Q: The target is small ribosomal subunit protein bS20 from Synechococcus: MANIKSAQKRIAVAERNRLRNRMYNAGVRTLVKKCLGACTAHGAHPDEAGRELVTTSVRAAFSRIDKAVKRGVLHRNAAAHQKSRLSRVVKQALEPAPPAPSAHG

The starting antibody Fv, with heavy (HC) and light (LC) chains each numbered sequentially: VH: QVQLVQSGAEVKKPGASVKVSCKAFGYDFIDLPIHWVRQAPGQGLEWVGWIIPLSGKTKYAQKFQGRVTMTRDTSISTAYMELSRLRSDDTAVYYCARLTYDEGGSPRIVWGQGTMVTVSS VL: DIQMTQSPSSVSASVGDRVTIACRASQDISNYLNWYQQRPGKAPQLLIYAADNLTSGVPSRFSGSGSGTDFTLTINSLQPEDFATYYCQQSYSSPYTFGGGTKLEIK

Co-folded model of the target and the binder:
């Protein structure tokens, strides 16, 4: 009597959780992509607005990564690796570009 | 192909406000800052401010602080610049501009066509 | 605010001449310096970014140099289409101030 309804409820809960996890992972991927895009843009054409966009984008990405860890969608070790890679890319983008090399020969 | 299309020319009286729109076509509007630059007749270029569509964050030149408001509507890929308490020396062409990239990945700046704002009594 | 002092304010030159335009920032702006070309009735066009990088499609007769506070735009072998007004602009910090411009006129 209750076993069939309980099994149907567990199937529905599992599907809802699967969809939610997909949305969280998609959200993380989107914000990481936007941050990397901001870094590329700033590296190619450095300016103050670009520095601010990079800063804002990394903050948003980190916040979403932290929420994914809290929800159990992302393991804390994987989150640390993602944050470490993103921090390195951001640091490189915010460093001044070296002077262009002189023409050879 | 990225384009910025601005709203049409405006004639205003001193003390009024003007709101100029800048609609982006061809690219993701929210990824890169939009700048506003003006040029009075026969004069040089003057930076007004920028807005980052992603966050809505703005920066304005001090001379416009308190009179300018930059906003965006990401659902229609449009940025706005509103200038209040207009004076005759606000008469200028107002441009929006943003960074973009060509097919080879080289940076370019795309400019709107400009919006003439004339302030006269 | 970072002041951008551009000189000369105008130049009269002939086709084939070499023209040099100077831009000085009131403080160190690293290489955050852009050069724009503006023809009458048109929006400005980015010519050079980050002090010395030519925008795609800009002829090699244009070159930029400098870092810190002193910057130069050079046009070698001036062409008829180069008669325009040129602006430098710093993008290091708000406000993104422009130089006063250099009007390049045909002699």
């Amino acid at each position: 009597m209750a076993n069939i309804k309980s099994a149907q409820k567990r199937i529905a809960v599992a599907e809802r959780n699967r969809l939610r996890n997909r949305m969280y992972n998609a959200g993380v991927r989107t914000l990481v992509k936007k941050c990397l895009g901001a870094c590329t843009a700033h590296g190619a054409h450095p300016d103050e607005a670009g520095r601010e966009l990079v800063t804002t984008s990394v903050r948003a990405a980190f916040s979403r990564i932290d929420k994914a860890v809290k929800r159990g969608v992302l393991h804390r070790n994987a989150a640390a690796h993602q944050k470490s890679r993103l921090s390195r890319v951001v640091k490189q983008a915010l460093e001044p570009a070296p002077p262009a090399p002189s023409a050879h020969g | 192909q990225v384009q910025l299309v601005q709203s049409g020319a405006e004639v205003k009286k001193p003390g009024a406000s003007v709101k100029v729109s800048c609609k982006a076509f061809g690219y993701d509007f929210i990824d890169l800052p939009i700048h506003w630059v003006r040029q009075a007749p026969g004069q040089g270029l003057e930076w007004v401010g920028w807005i980052i569509p992603l966050s809505g964050k703005t920066k304005y030149a001090q001379k416009f602080q308190g009179r300018v408001t930059m906003t965006r509507d990401t659902s229609i890929s449009t940025a706005y610049m509103e200038l209040s308490r207009l004076r005759s020396d606000d008469t200028a062409v107002y441009y929006c501009a943003r960074l973009t990239y060509d097919e080879g990945g080289s940076p370019r700046i795309v400019w709107g066509q400009g919006t003439m704002v004339t302030v006269s009594s | 605010d970072i002041q951008m002092t551009q000189s000369p304010s105008s130049v009269s030159a002939s086709v084939g001449d070499r023209v040099t335009i100077a831009c000085r920032a009131s403080q160190d702006i690293s290489n955050y310096l852009n050069w724009y070309q503006q023809r009458p009735g048109k929006a400005p066009q980015l010519l050079i970014y980050a002090a010395d990088n030519l925008t795609s499609g800009v002829p090699s007769r244009f070159s930029g140099s400098g870092s810190g506070t002193d910057f130069t735009l050079t046009i070698n072998s001036l062409q008829p289409e180069d008669f325009a007004t040129y602006y430098c602009q710093q993008s290091y910090s708000s406000p993104y101030t422009f130089g006063g411009g250099t009007k390049l006129e045909i002699k």

A: All structures and outcomes here are predictions, with no experimental data behind them.

Q: Is the first trial, HC L54G + LC Y32F, expected to increase affinity?

A: No, a decrease is expected. In the parent, HC L54 rests against target L53, while LC Y32 touches target P46 and D47 and hydrogen-bonds to R51. The variant has no reliable pose, and either the lost leucine side chain or the lost hydroxyl could be responsible.

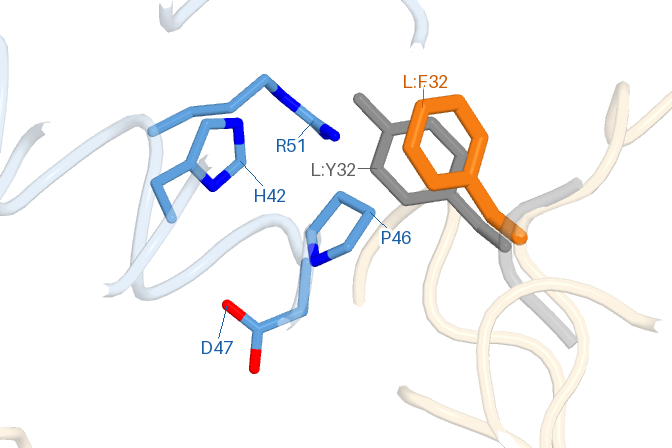
LC Y32F overlaid on the parent's pose, with the old side chain gray, the new one orange, and target H42, P46, D47 and R51 blue. These views use one predicted model apiece and draw its polar contacts as dashes; the discussion ignores those that don't recur across predictions.

Q: Does HC D31T + LC S91D hold the target more tightly?

A: Seemingly not; its predicted grip loosens. The parent's HC D31 forms a salt bridge with target K34, and LC S91 bonds backbone to backbone with target E48. The variant cannot be placed confidently, but it removes one favorable charge and may crowd another against the acidic target D47 and E48.

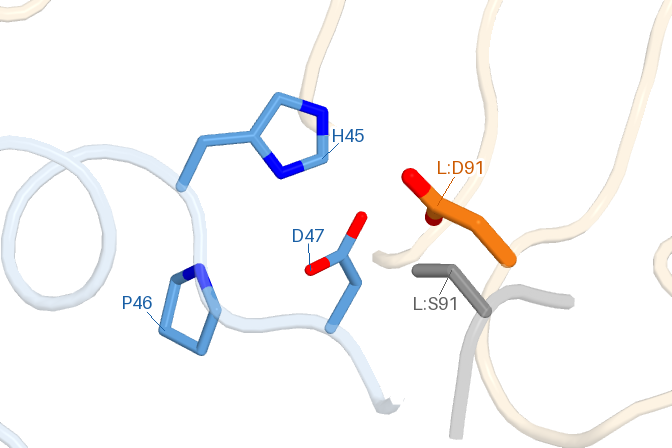
LC S91D beside target H45, P46 and D47.

Q: After HC P33W, does binding go down?

A: Yes, it is predicted to fall. HC P33 fits against the small target A49. No dependable pose emerges with tryptophan, which is probably too bulky for that space.

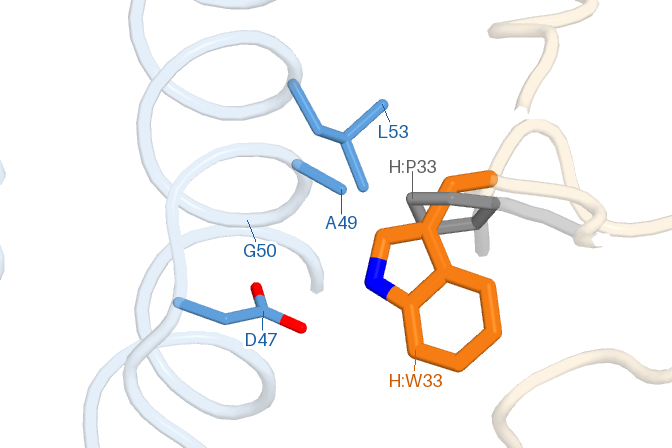
HC P33W with target D47, A49, G50 and L53.

Q: In the model, does LC S30W + LC Y96I tighten or loosen the complex?

A: Neither; it fares about the same, so the parent stays. LC Y96 lies against target D47 and E48 and hydrogen-bonds to the backbone of E48 and A49, all of which isoleucine gives up. LC W30 reaches target P99, where serine had no steady partner. HC L99 also gains target A41, while HC I30 loses target K34. Gains and losses may cancel.

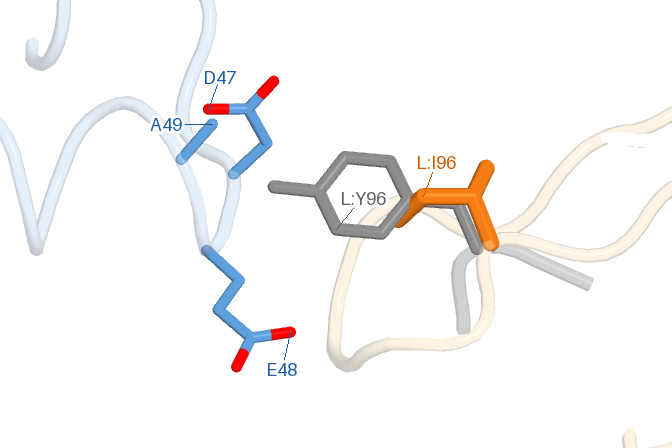
LC Y96I with target D47, E48 and A49.

Q: Would HC D31S outcompete the parent?

A: Plausibly not; they are predicted to be evenly matched, and aspartate stays. The salt bridge to target K34 gives way to glancing contact with K34 and L53, so that bridge seems dispensable here.

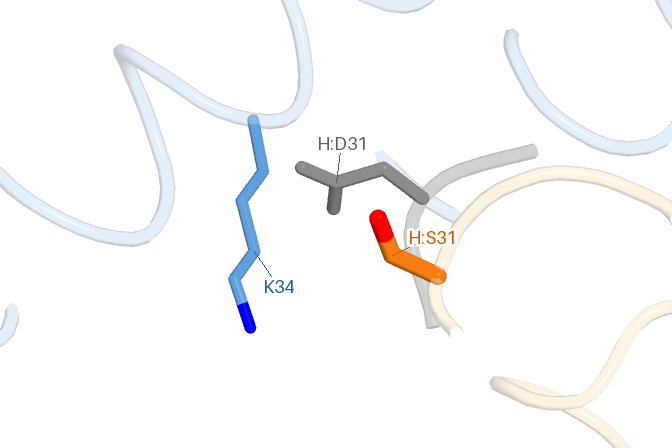
HC D31S near target K34, with the parent overlaid on the variant's pose.

Q: Is HC I52L worse at binding than the parent?

A: No, it is predicted to be better and becomes the parent. Isoleucine touches target E52 and L53, yet leucine has no steady contact. HC I30, W50 and L54 also lose target K34, E52 and L53, respectively. Meanwhile, LC Y32 gains a hydrogen bond to target H42 and packing against H42 and R51. Moving the side chain's branch point may let the antibody settle differently, though the local contacts don't explain the gain.

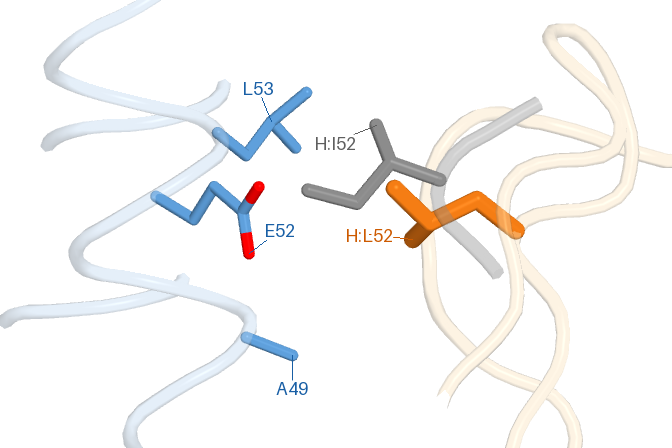
HC I52L with target A49, E52 and L53.

Q: Is LC Y32F alone expected to increase affinity?

A: No, a large decrease is expected. In this parent, the tyrosine hydrogen-bonds to target H42 and R51 and packs against both, plus P46 and D47. Phenylalanine keeps the ring but yields no convincing pose, which points to the hydroxyl as important.

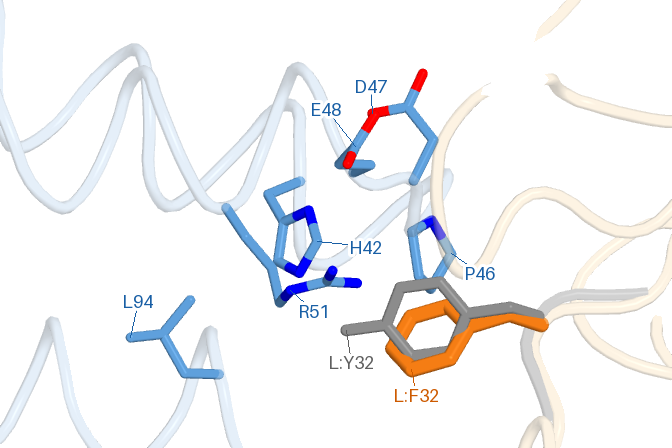
LC Y32F overlaid on the parent's pose, near target H42, P46, D47 and R51.

Q: Does HC I30E + LC Y92R hold on more tightly?

A: Seemingly not; its modelled grip loosens greatly, and its placement is uncertain. HC I30 has no steady contact to lose, whereas LC Y92 leans on target R51 and bonds to it through its own backbone. Repulsion between two arginines is plausible, but this trial doesn't separate the mutations.

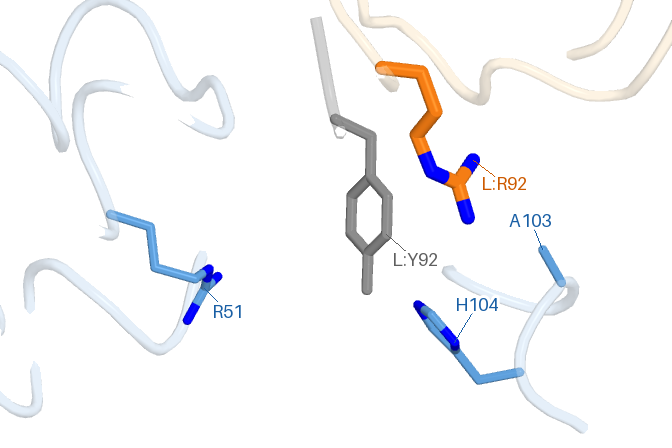
LC Y92R with target R51, A103 and H104.

Q: Does binding drop after HC D31S + HC L32Y?

A: Yes, a drop is predicted, with no trustworthy pose. In this parent, HC D31 only grazes target K34 and L53, and HC L32 grazes target A41. Serine alone makes little difference in the starting design, so suspicion falls on the larger tyrosine, although the parent has since changed.

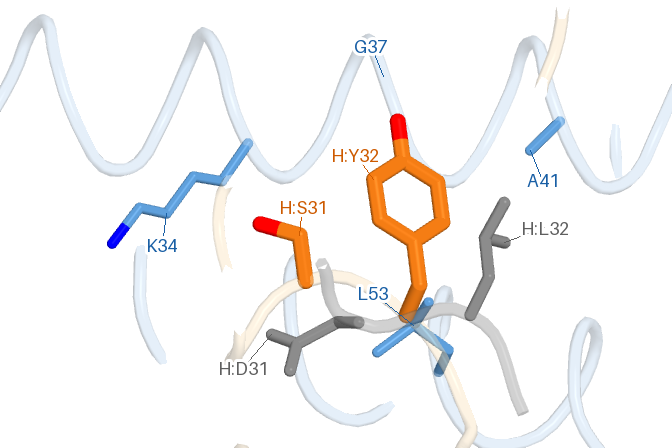
HC D31S + HC L32Y with target K34, G37, A41 and L53.

Q: Does LC Y49M + LC S91R tighten or loosen the modelled complex?

A: Neither appreciably, so the parent stays. Methionine keeps the tyrosine's contacts with target A44 and H45. Arginine retains the backbone bond to target E48 and packing against D47, loses a bond to the P46 backbone, and adds contact with H45 and a salt bridge to D47. Possibly offsetting this, HC P33 and W50 lose target A49, and HC K57 loses its bridge to target E52.

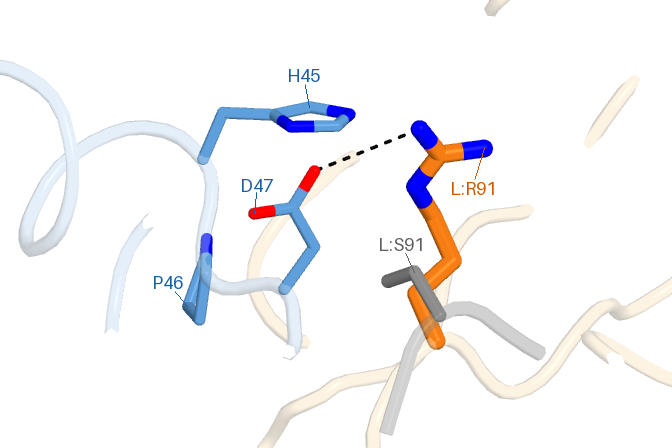
LC S91R with target H45, P46 and D47.

Q: Would HC Y101F + LC Y92D outcompete the parent?

A: Yes, the prediction is that it would, and both mutations carry forward. HC F101 gives up a hydrogen bond to the target A41 backbone but covers A44 as well as A41, suiting a nonpolar ring. LC D92 loses packing against target R51, keeps the backbone bond, and offers a complementary charge. HC W50 gains a hydrogen bond to target E48 and, with HC L52, packs against target E52. LC Y32 loses target H42 and its packing against R51. Neither mutation can be credited alone.

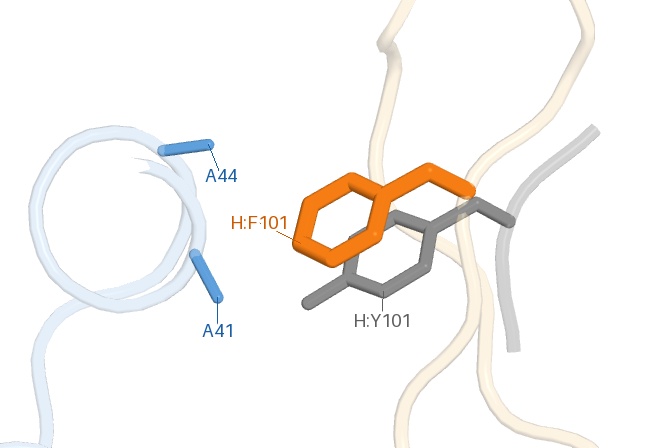
HC Y101F with target A41 and A44.

Q: Is HC D31E a worse binder than the parent?

A: No, their predicted binding is comparable, and aspartate stays. Both acids form a salt bridge with target K34, so the extra reach apparently adds little.

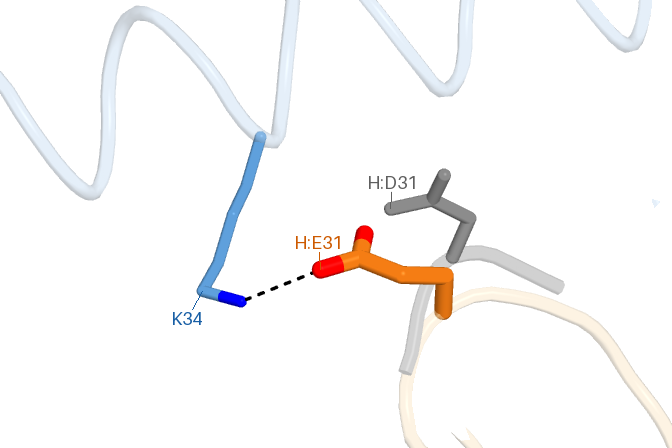
HC D31E beside target K34.

Q: Is HC P33R expected to raise affinity?

A: No, a steep fall is expected. Proline sits against target A49, and arginine gives no credible pose despite the nearby target acids. As with tryptophan, lack of room is the likely problem.

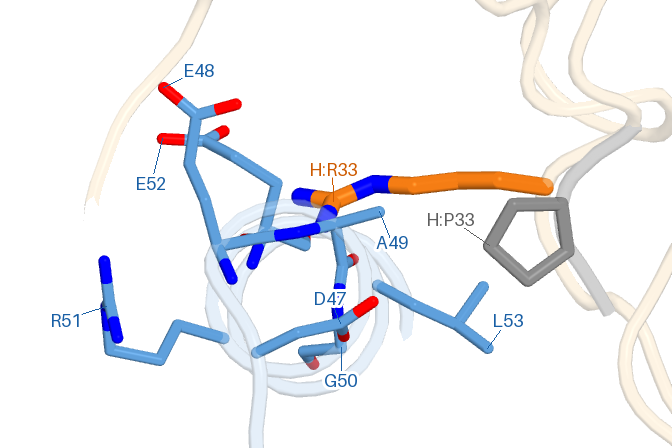
HC P33R overlaid on the parent's pose, with target D47 through L53.

Q: Does HC I30E + HC S55D grip the target more tightly?

A: Seemingly yes; predicted binding improves, making this the parent. HC D55 settles against target T56, which serine only brushes. HC position 30 has no steady contact before or after, though glutamate might attract target K34 from a distance. Either mutation could contribute, and the result makes LC Y92R the likelier culprit in the earlier pairing with HC I30E.

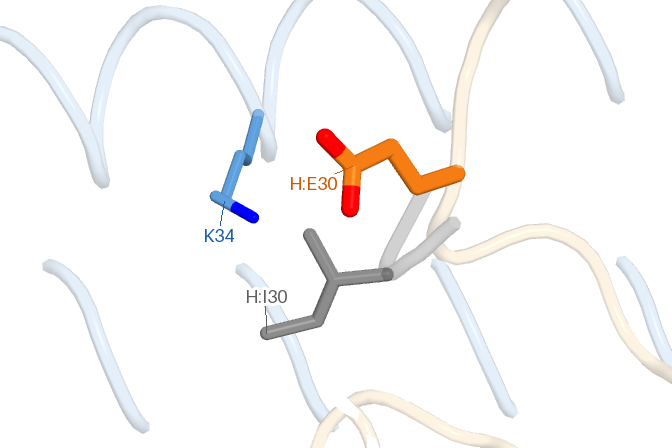
HC I30E with target K34.

Q: After LC S91D alone, does binding go down?

A: Yes, sharply, according to the prediction. Serine's backbone bonds to that of target E48, and the variant has no clear pose. Since arginine is tolerated here alongside LC Y49M, repulsion from target D47 is a likelier cause than size.

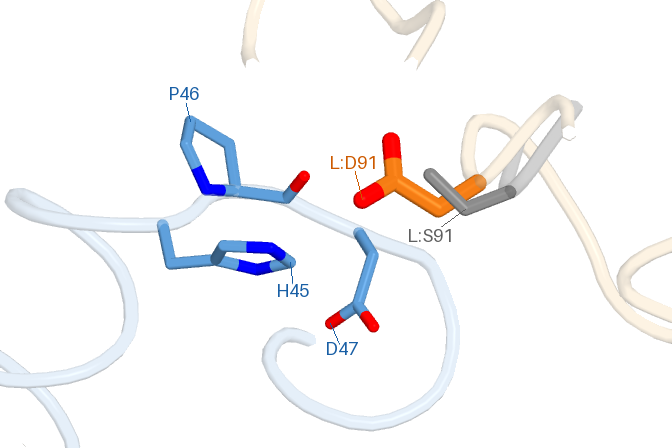
LC S91D overlaid on the parent's pose, with target H45, P46 and D47.

Q: In the model, does HC P33S + HC L52I tighten or loosen the complex?

A: It loosens it. Serine hardly reaches target A49, where proline fits closely, while either residue at HC position 52 contacts target E52 and L53. Poorer packing against A49 may matter, but the trial also reverses an earlier favorable mutation.

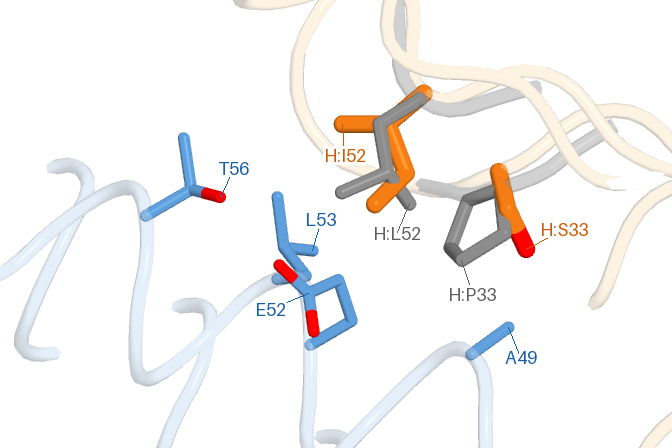
HC P33S + HC L52I with target A49, E52, L53 and T56.

Q: Would HC D31M + LC S94H outcompete the parent?

A: No, it is predicted to lose by a wide margin. HC D31 packs against and salt-bridges target K34, and LC S94 hydrogen-bonds to target E48 through both backbone and side chain. The variant's pose is unresolved. Given the earlier tolerance of HC D31S, histidine crowding target E48 is a reasonable guess, but methionine may also contribute.

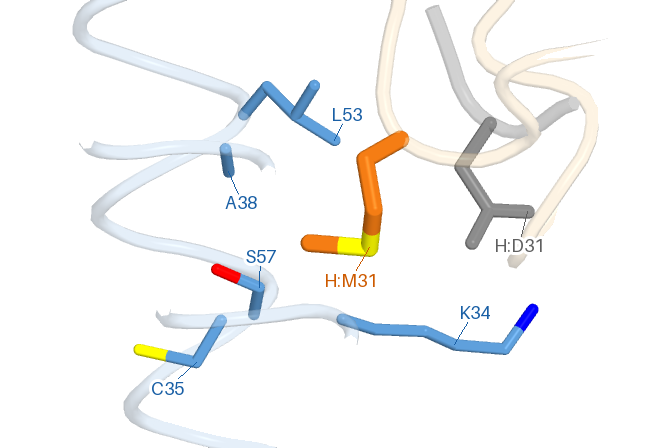
HC D31M overlaid on the parent's pose, near target K34, A38 and L53.

Q: Which design comes out best overall?

A: The one carrying HC I30E + HC I52L + HC S55D + HC Y101F + LC Y92D. It is predicted to bind far better than the start, with moderate confidence in its interface.

Its sequence: VH: QVQLVQSGAEVKKPGASVKVSCKAFGYDFEDLPIHWVRQAPGQGLEWVGWILPLDGKTKYAQKFQGRVTMTRDTSISTAYMELSRLRSDDTAVYYCARLTFDEGGSPRIVWGQGTMVTVSS VL: DIQMTQSPSSVSASVGDRVTIACRASQDISNYLNWYQQRPGKAPQLLIYAADNLTSGVPSRFSGSGSGTDFTLTINSLQPEDFATYYCQQSDSSPYTFGGGTKLEIK

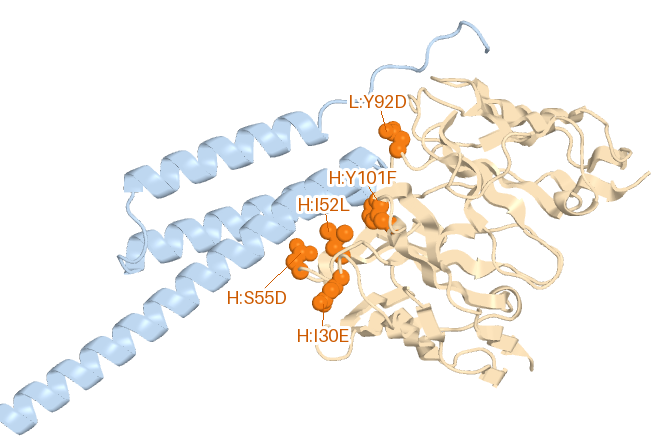
The final complex, with the target pale blue, the binder pale orange, and side chains that differ from the start as orange spheres.

Q: What does this target want from a binder?

A: The predictions favor a polar grip on the target's H45 to D47 loop and the helix after it. Target E48 takes hydrogen bonds from LC S91, S94 and Y96 and HC W50, while HC K59 and K57 pair with target E48 and E52. Tyrosine is preferred to phenylalanine at LC position 32, although its only final contact is with target P46.

Around that grip, they favor compact proline at HC 33 against target A49, leucines at HC 52 and 54 against target L53, and an aromatic ring at HC 101 over target A41 and A44. Acids at HC 30, HC 55 and LC 92 belong to favorable pairs, without being isolated. HC 31, facing target K34, accepts either acid and, in the starting design, serine.

They disfavor bulk at HC 33, an acid at LC 91 and loss of the LC Y32 hydroxyl. Less certainly, they also argue against arginine at LC 92 and histidine at LC 94.